# Mutating a minibinder against DinB

The target was the putative damage-inducible protein DinB from Thermoactinomycetaceae.

Target sequence: MDANARIRQKVWREVERLSDEEINRKPSPDRWSIAQILEHLYLTELTVARRMKKAADRTDKQISGEKPIRLLLDRSLRVKVPIPDLEPSDDFKTLDSLREKLCRSHRFFAGVLRDLTPDQLRRCSMRHPLFGTMSLEQWVEFVSLHEQRHLEQIRETRERLGLHREPDGDEAGE

Starting binder sequence: SSYREAVIRVLRQMLKQFSGHPEIARNLEELIEEVRNNSDPEYLEAVREMLAFAFGDPASSAQ

Predicted structure:
Amino acid sequence: MDANARIRQKVWREVERLSDEEINRKPSPDRWSIAQILEHLYLTELTVARRMKKAADRTDKQISGEKPIRLLLDRSLRVKVPIPDLEPSDDFKTLDSLREKLCRSHRFFAGVLRDLTPDQLRRCSMRHPLFGTMSLEQWVEFVSLHEQRHLEQIRETRERLGLHREPDGDEAGE
Amino acid sequence: SSYREAVIRVLRQMLKQFSGHPEIARNLEELIEEVRNNSDPEYLEAVREMLAFAFGDPASSAQ
Repeated sequence: MDANARIRQKVWREVERLSDEEINRKPSPDRWSIAQILEHLYLTELTVARRMKKAADRTDKQISGEKPIRLLLDRSLRVKVPIPDLEPSDDFKTLDSLREKLCRSHRFFAGVLRDLTPDQLRRCSMRHPLFGTMSLEQWVEFVSLHEQRHLEQIRETRERLGLHREPDGDEAGE
Repeated sequence: SSYREAVIRVLRQMLKQFSGHPEIARNLEELIEEVRNNSDPEYLEAVREMLAFAFGDPASSAQ
């Protein structure tokens, strides 16, 4: 089981006992609801997977170096992208519909990875606006760290909304 | 175009936020210059898609 799948399980543990009404509550007008965070995870996973599949078809000169991707874990760094079609909608969302979307994007992402060779993972690349050109291998790490960032955001959002629910099972933080 | 200017504005806001991160600041400066000088409409669409990966941490109401 890869790191992305492990983080996805933790995300579901944080939200699975919440009602549809609860996941649509916004902690403030300028902060996403849990439902919006989940939709953003869906949109990101789907888009990264689609772009990785396309990048694997091209011959690239790999510019590969260590990237500060772990900055994603710093929740004090908040990046605003006020381009409306890149943001999750304000429409009411259900946990069942979000689960279905995230299952589809996860299967698609896993399928793309299954079709990539280790050489493609190291030598094909695509560009990130902050981190620059990253190999597909670095993009796999990006997806995991990005979801881990939003897992923490979900936890913060539950706390702000007073939704203090303990999931079954013990979670050890990293 | 007005869309091109909106993309540049977003990138400049990011540049201000990441001025203390030289590698990131350089990447943003290069991208701003490319957006200004590249006339290919498909390139601008590619940059728009790139912005979908920029952490995505909202303030949809903070205008």

All structures and all verdicts on binding came from computer predictions, not measurements.

## 1. N27H, R48F, A54K and F55M

In the starting binder, Asn27 hydrogen-bonded to the backbone of target Leu130, Arg48 formed a salt bridge with target Asp85, and Ala54 grazed the surface. Phe55 nestled among target Leu71, Leu72, Leu77, Val79, Leu130 and Phe131. Mutating all four gave a binder predicted to be far poorer than the running best, here the starting sequence. No reliable bound arrangement emerged, so the damage could not be traced to any one mutation.

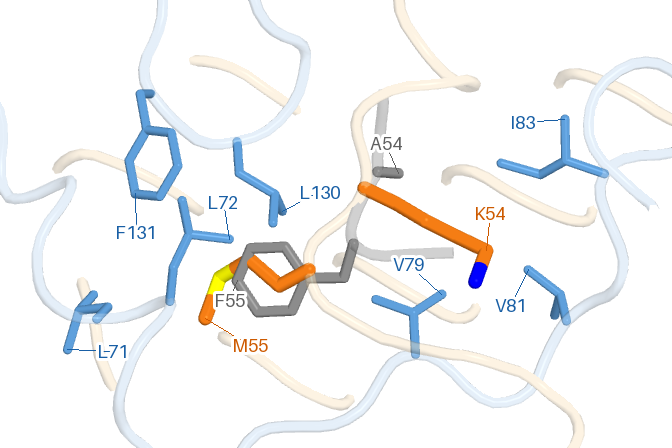
F55M and A54K near target Leu72, Val79 and Leu130, with old side chains gray, new ones orange and target residues blue. Dashes in these pictures mark polar contacts in a single prediction; some don't hold up in repeat predictions, and the text doesn't count them.

## 2. D57P

Binder Asp57, in the loop after helix 3, formed salt bridges with target Arg75 and Arg149. The D57P variant was predicted to bind more weakly than the running best. Proline lost both bridges and lay against target Trp32 instead. Its ring restricts the backbone and may have forced the loop along a less favorable path.

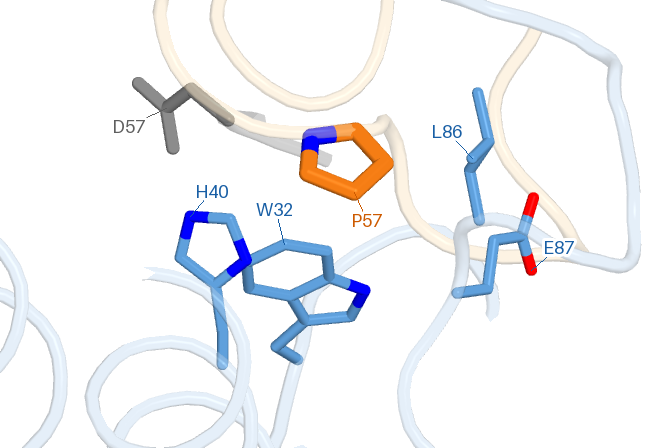
D57P near target Trp32 and His40, with the old binder overlaid on the new pose.

## 3. M50F, P58D, A59D and S60A

Binder Met50, in helix 3, touched target Arg127 and Pro129. In the following loop, Pro58 rested on target Trp32, while Ala59 and Ser60 made only glancing contact. This variant's predicted affinity rose above the running best, and all four mutations were carried forward.

Phe50 kept target Pro129 and reached Arg51, Met126 and Trp139. Binder Asp58 hydrogen-bonded to target Gln153 and the Trp32 backbone, Asp59 paired with target Lys80, and Ala60 touched target Asp30 and Arg31. Broader aromatic packing and a better-anchored loop were both plausible causes.

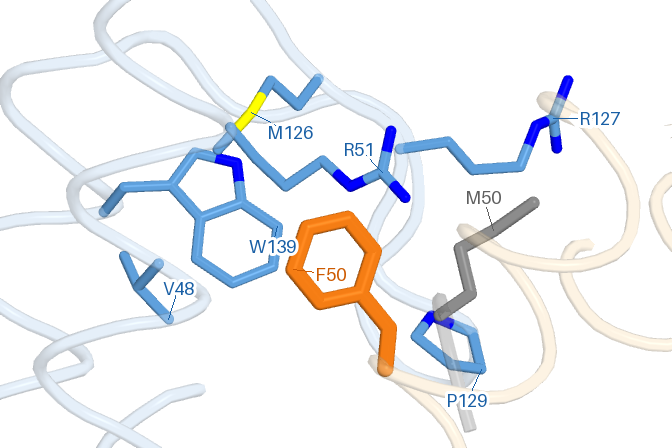
M50F among target Arg51, Met126, Pro129 and Trp139.

## 4. A54I and A60N

Binder Ala54 sat lightly against target His128 and Pro129, and Ala60 made a backbone hydrogen bond with target Asp30. With the running best as the baseline, the pair lowered predicted affinity. Ile54 pressed against target His128, Pro129 and Leu130, but neighboring Phe55 lost target Leu71 and Phe131, and Asn60 lost the hydrogen bond. The added bulk may have displaced a more valuable neighbor.

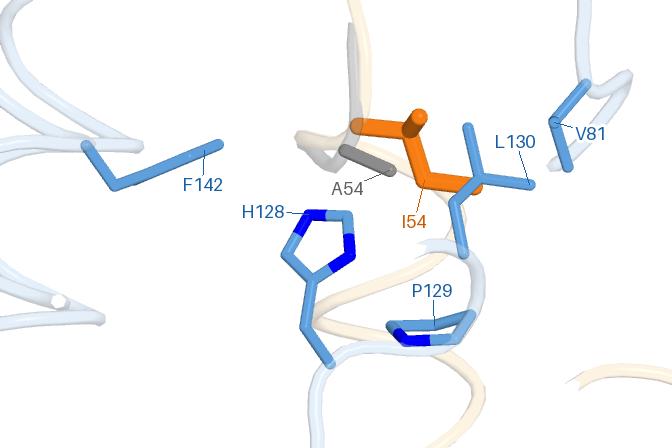
A54I beside target His128, Pro129 and Leu130.

## 5. L31K

Binder Leu31, in helix 2, lay against target Arg127 and Pro129. The prediction was that L31K greatly weakened binding. Lysine put a positive charge beside target Arg127, whose salt bridge with binder Glu30 disappeared. Repulsion between like charges was the likely cause.

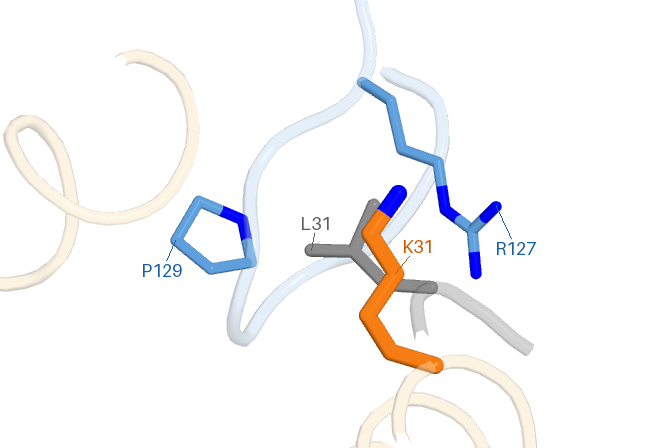
L31K beside target Arg127 and Pro129.

## 6. F53M, A54G, D57F and D58S

Binder Phe53 contacted target His40, Leu43, Thr44 and Thr47, while Ala54 made little contact. Asp57 bridged to target Arg75 and Arg149, and Asp58 bonded to target Trp32 and Gln153. These mutations made for a poorer predicted binder than the running best.

The binder shifted, and Phe57 settled among target Leu71, Leu72, Leu77 and Leu130. Met53 lost target His40 and Leu43, while Gly54 and Ser58 only skimmed the surface. The new hydrophobic contacts apparently did not repay the losses.

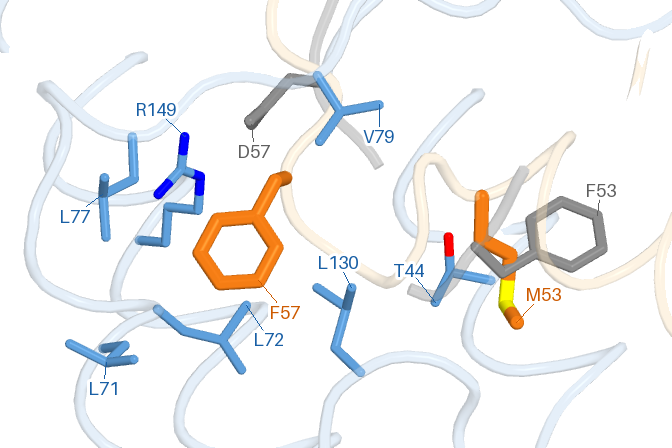
D57F and F53M near target Thr44, Leu72 and Leu130, with the old binder overlaid on the new pose.

## 7. A6Q

Binder Ala6, in helix 1, had no consistent contact with the target. The A6Q variant was essentially no different from the running best in predicted binding, and was set aside. Glutamine only brushed target Pro82, Ile83 and Pro84, probably too peripheral a contact to matter.

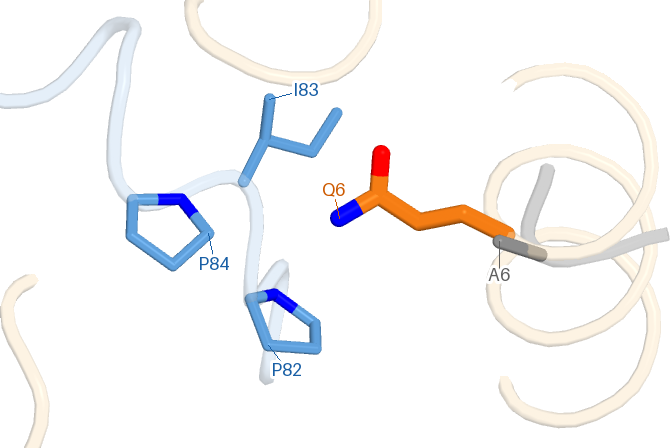
A6Q near target Pro82, Ile83 and Pro84.

## 8. Q17F

Binder Gln17, also in helix 1, hydrogen-bonded to the backbone of target Arg78. The Q17F variant's modelled affinity climbed above the running best, and the mutation was kept. Phenylalanine gave up that bond but lay along target Leu77, Arg78 and Val79. Covering this largely nonpolar stretch was probably worth more than a hydrogen bond that water could also supply.

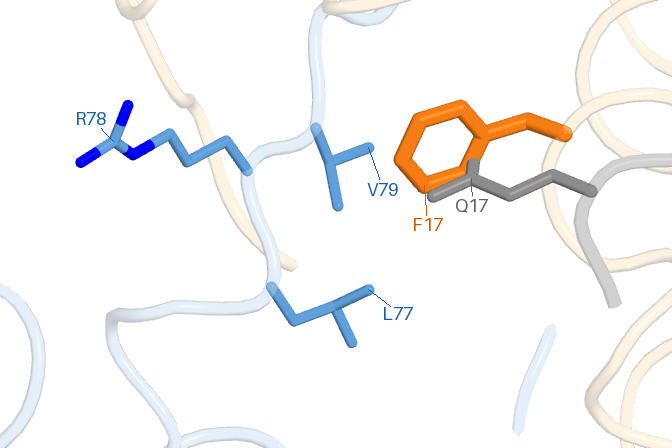
Q17F against target Leu77, Arg78 and Val79.

## 9. V47I, F53S, A54S and F55I

Binder Val47 grazed target Pro129, and Ala54 grazed target His128. Phe53 rested on target Leu43, Thr44 and Thr47, and Phe55 occupied the hydrophobic patch around target Leu72. Together, the mutations kept predicted affinity near the running best and were not retained.

Ile55 still reached target Leu72, Leu77, Leu130 and Phe131, perhaps substituting adequately for the ring. Ser53 lost packing but kept a backbone hydrogen bond to target His146. Ser54 settled against target His128, and Ile47 changed little.

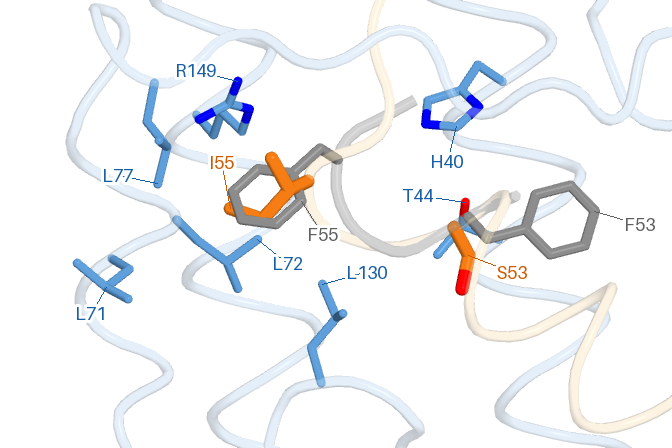
F55I and F53S near target Thr44, Leu72, Leu77 and Leu130.

## 10. L31A and E42D

Binder Leu31 touched target Arg127 and Pro129, and Glu42, in helix 3, formed salt bridges with target Arg51 and Lys54. The prediction was that shortening both side chains strengthened binding, and this design became the running best.

Ala31 still touched target Pro129, and Asp42 kept both bridges. Binder Leu28 gained a backbone hydrogen bond with target Pro129, and Phe50 gained contact with target His128. The smaller residues may have let the helices sit closer, though neither was tested alone.

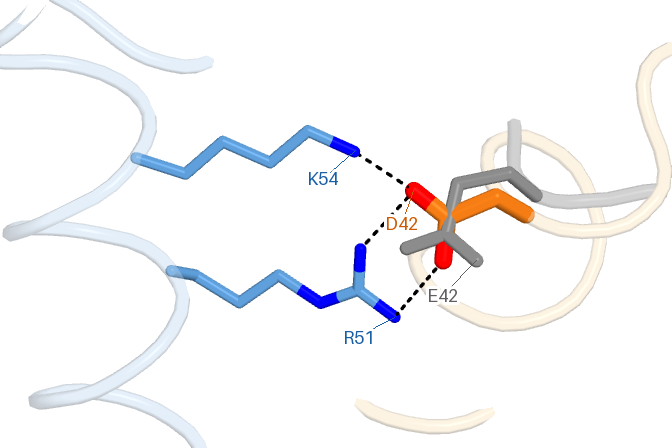
E42D facing target Arg51 and Lys54.

## 11. A46L and R48Q

In helix 3, binder Ala46 touched target Arg51, while Arg48 lay on target Ile83 and Leu86 and paired with Asp85. With these mutations, the binder was predicted to be much poorer than the running best. Leu46 found no additional partner, and Gln48 retained only target Ile83. Losing the salt bridge was a plausible cause, as was crowding by leucine.

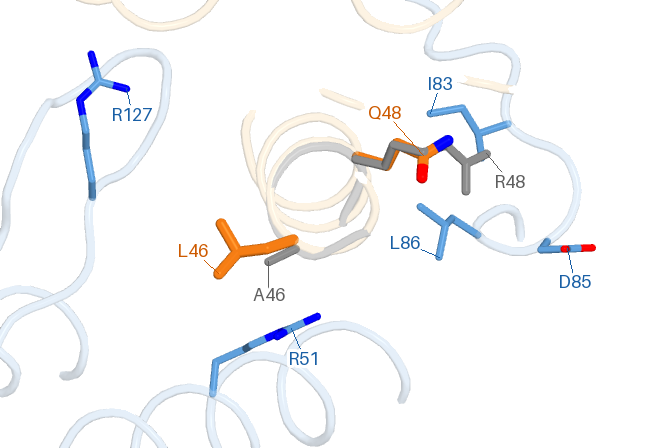
R48Q and A46L near target Arg51, Ile83, Asp85 and Leu86.

## 12. I24V and E49G

Binder Ile24, in helix 2, touched target Leu71 and Leu130. Glu49, in helix 3, touched target Thr47 and paired with Arg51. This variant was a far weaker predicted binder than the running best. Val24 traded target Leu71 for Pro68, and Gly49 lost both its partners. Binder Asp42 also lost its bridge to target Arg51. Leaving that arginine unpaired probably hurt, and glycine may have loosened the helix.

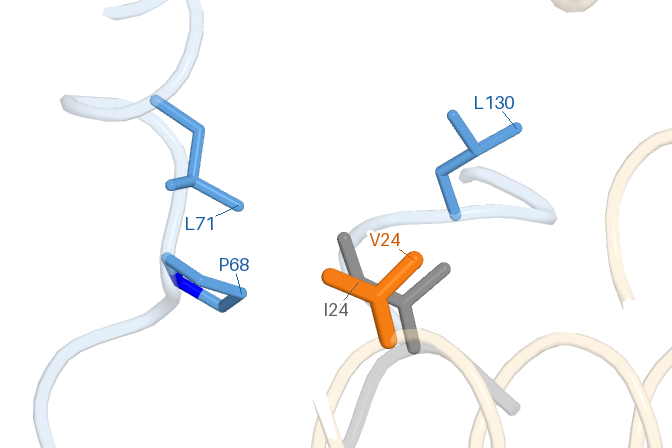
I24V near target Pro68, Leu71 and Leu130.

## 13. D57G and D59K

Binder Asp57 bridged to target Arg75 and Arg149, while Asp59 now sat near the like charge of target Asp30. The variant's predicted affinity stayed about level with the running best, which remained in place. Gly57 lost the bridges but made a backbone hydrogen bond to target Gln153. Lys59 touched target Asp30 and bonded through backbone to Arg78. New bonds and relief of repulsion may have offset the losses.

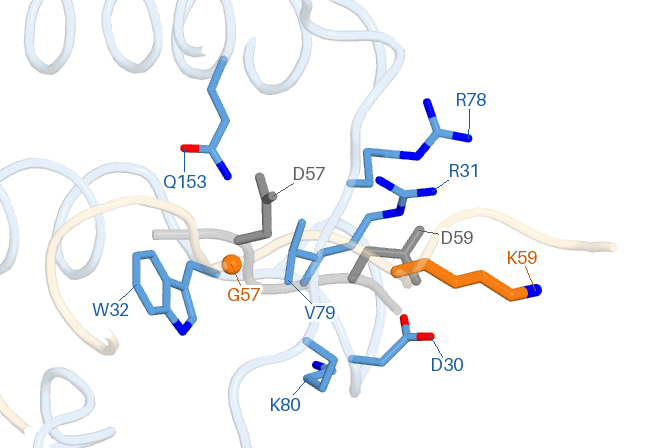
D57G and D59K near target Asp30, Arg78 and Gln153.

## 14. E34Q, R48E, E49V and D57E

All four binder residues formed salt bridges: Glu34 with target Arg127, Arg48 with target Asp85, Glu49 with target Arg51, and Asp57 with target Arg75 and Arg149. Relative to the running best, the mutations sharply lowered predicted affinity. Glu57 preserved its bridges, but Gln34, Glu48 and Val49 lost theirs. That combined loss probably explained the drop.

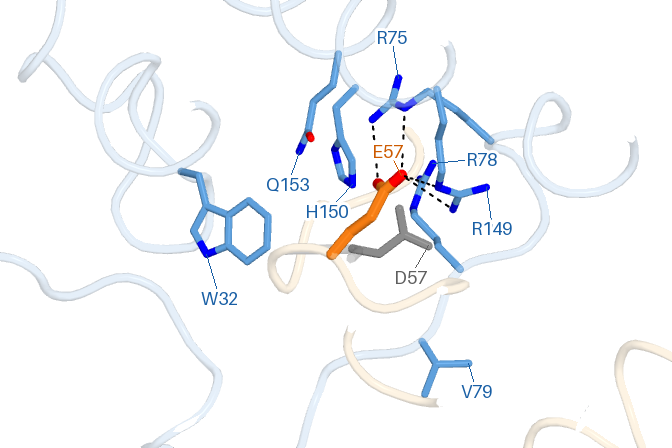
D57E near target Arg75, Arg78 and Arg149.

## 15. F50Y and L51E

Binder Phe50 fitted among target Arg51, Met126, His128, Pro129 and Trp139, and binder Leu51 covered target Pro129 and Leu130. The two mutations were expected to weaken binding severely. No trustworthy complex was obtained, so new contacts could not be read. Burying a hydroxyl or a charge without a partner is costly, and either could have been responsible.

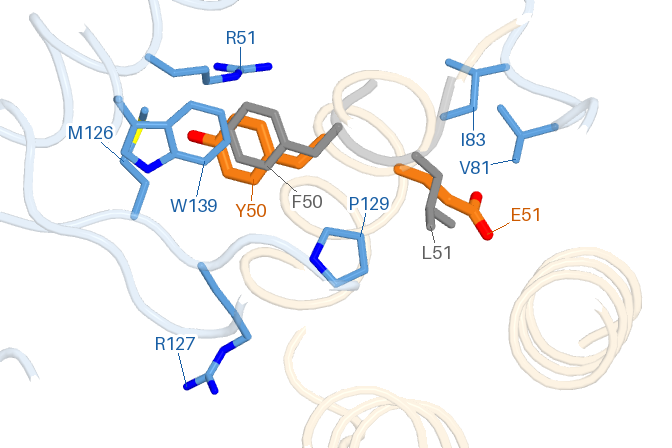
F50Y and L51E near target Met126, Pro129 and Trp139.

## 16. L51G

Binder Leu51, in helix 3, rested on target Pro129 and Leu130. L51G alone yielded a much poorer predicted binder than the running best. Glycine scarcely reached target Pro129, and binder Leu28 and Phe50 lost backbone hydrogen bonds to the target. Leucine probably both supplied hydrophobic contact and held its surroundings in place.

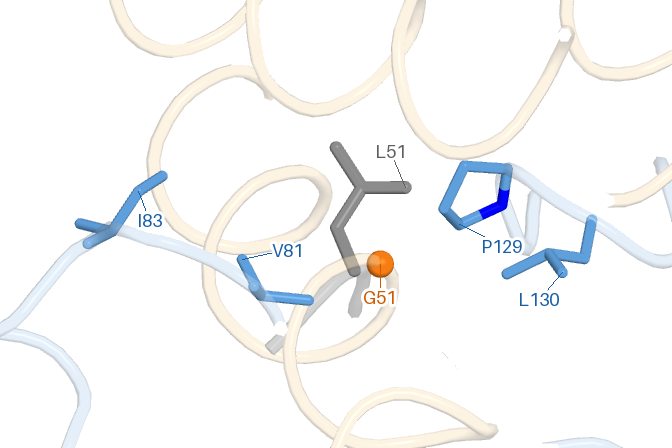
L51G near target Pro129 and Leu130.

## 17. H21K and D59G

Binder His21, between helices 1 and 2, brushed target Leu71, and Asp59 lay near target Asp30. In predicted binding, this variant was much the same as the running best and was not adopted. Lys21 touched target Leu77, while Gly59 shed the unfavorable charge and grazed target Arg78. Both loop positions seemed tolerant of change.

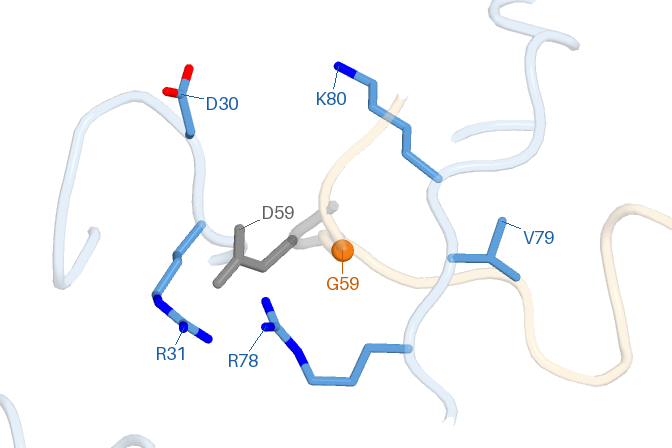
D59G near target Asp30, Arg78 and Lys80.

## The resulting binder

The best overall was design 10, carrying Q17F, L31A, E42D, M50F, P58D, A59D and S60A. It was predicted to bind far better than the starting binder, with a confidently modelled interface.

Final sequence: SSYREAVIRVLRQMLKFFSGHPEIARNLEEAIEEVRNNSDPDYLEAVREFLAFAFGDDDASAQ

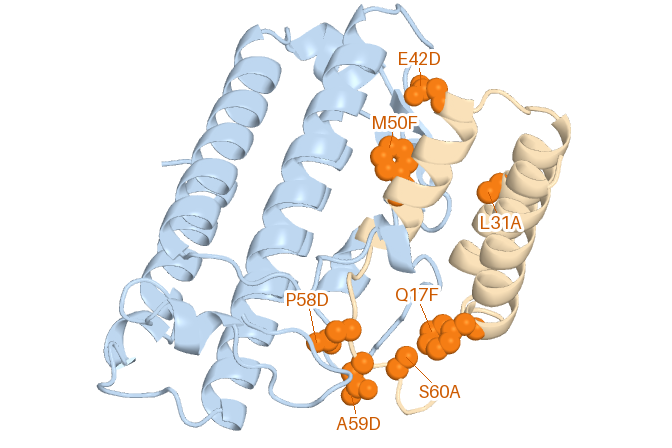
The final complex, with the target pale blue, the binder pale orange and side chains differing from the start as orange spheres.

## What the target wanted

The predictions favored hydrophobic coverage of two target loops, around Leu77 and Val79 and around Pro129 and Leu130. On the binder, that meant phenylalanine at 17 and leucine at 51, the two choices best supported by single mutations. Phe50 against target Trp139 belonged to an improved combination. Position 55 sat in a hydrophobic patch, where phenylalanine or isoleucine served.

Around that core, the predictions favored complementary charges: binder Arg48 opposite target Asp85, acids at 42 and 49 opposite target Arg51, and glutamates at 30 and 34 opposite target Arg127. Every design that replaced Arg48 or Glu49 fared far worse, although each carried other mutations too. Small residues appeared to suit binder positions 31 and 54, whereas 6, 21 and 59 looked permissive, and Phe53 and Asp57 were replaceable in certain combinations.

The predictions argued against a positive charge at binder position 31, proline at 57, removing the side chain at 51, and making 50 and 51 more polar together.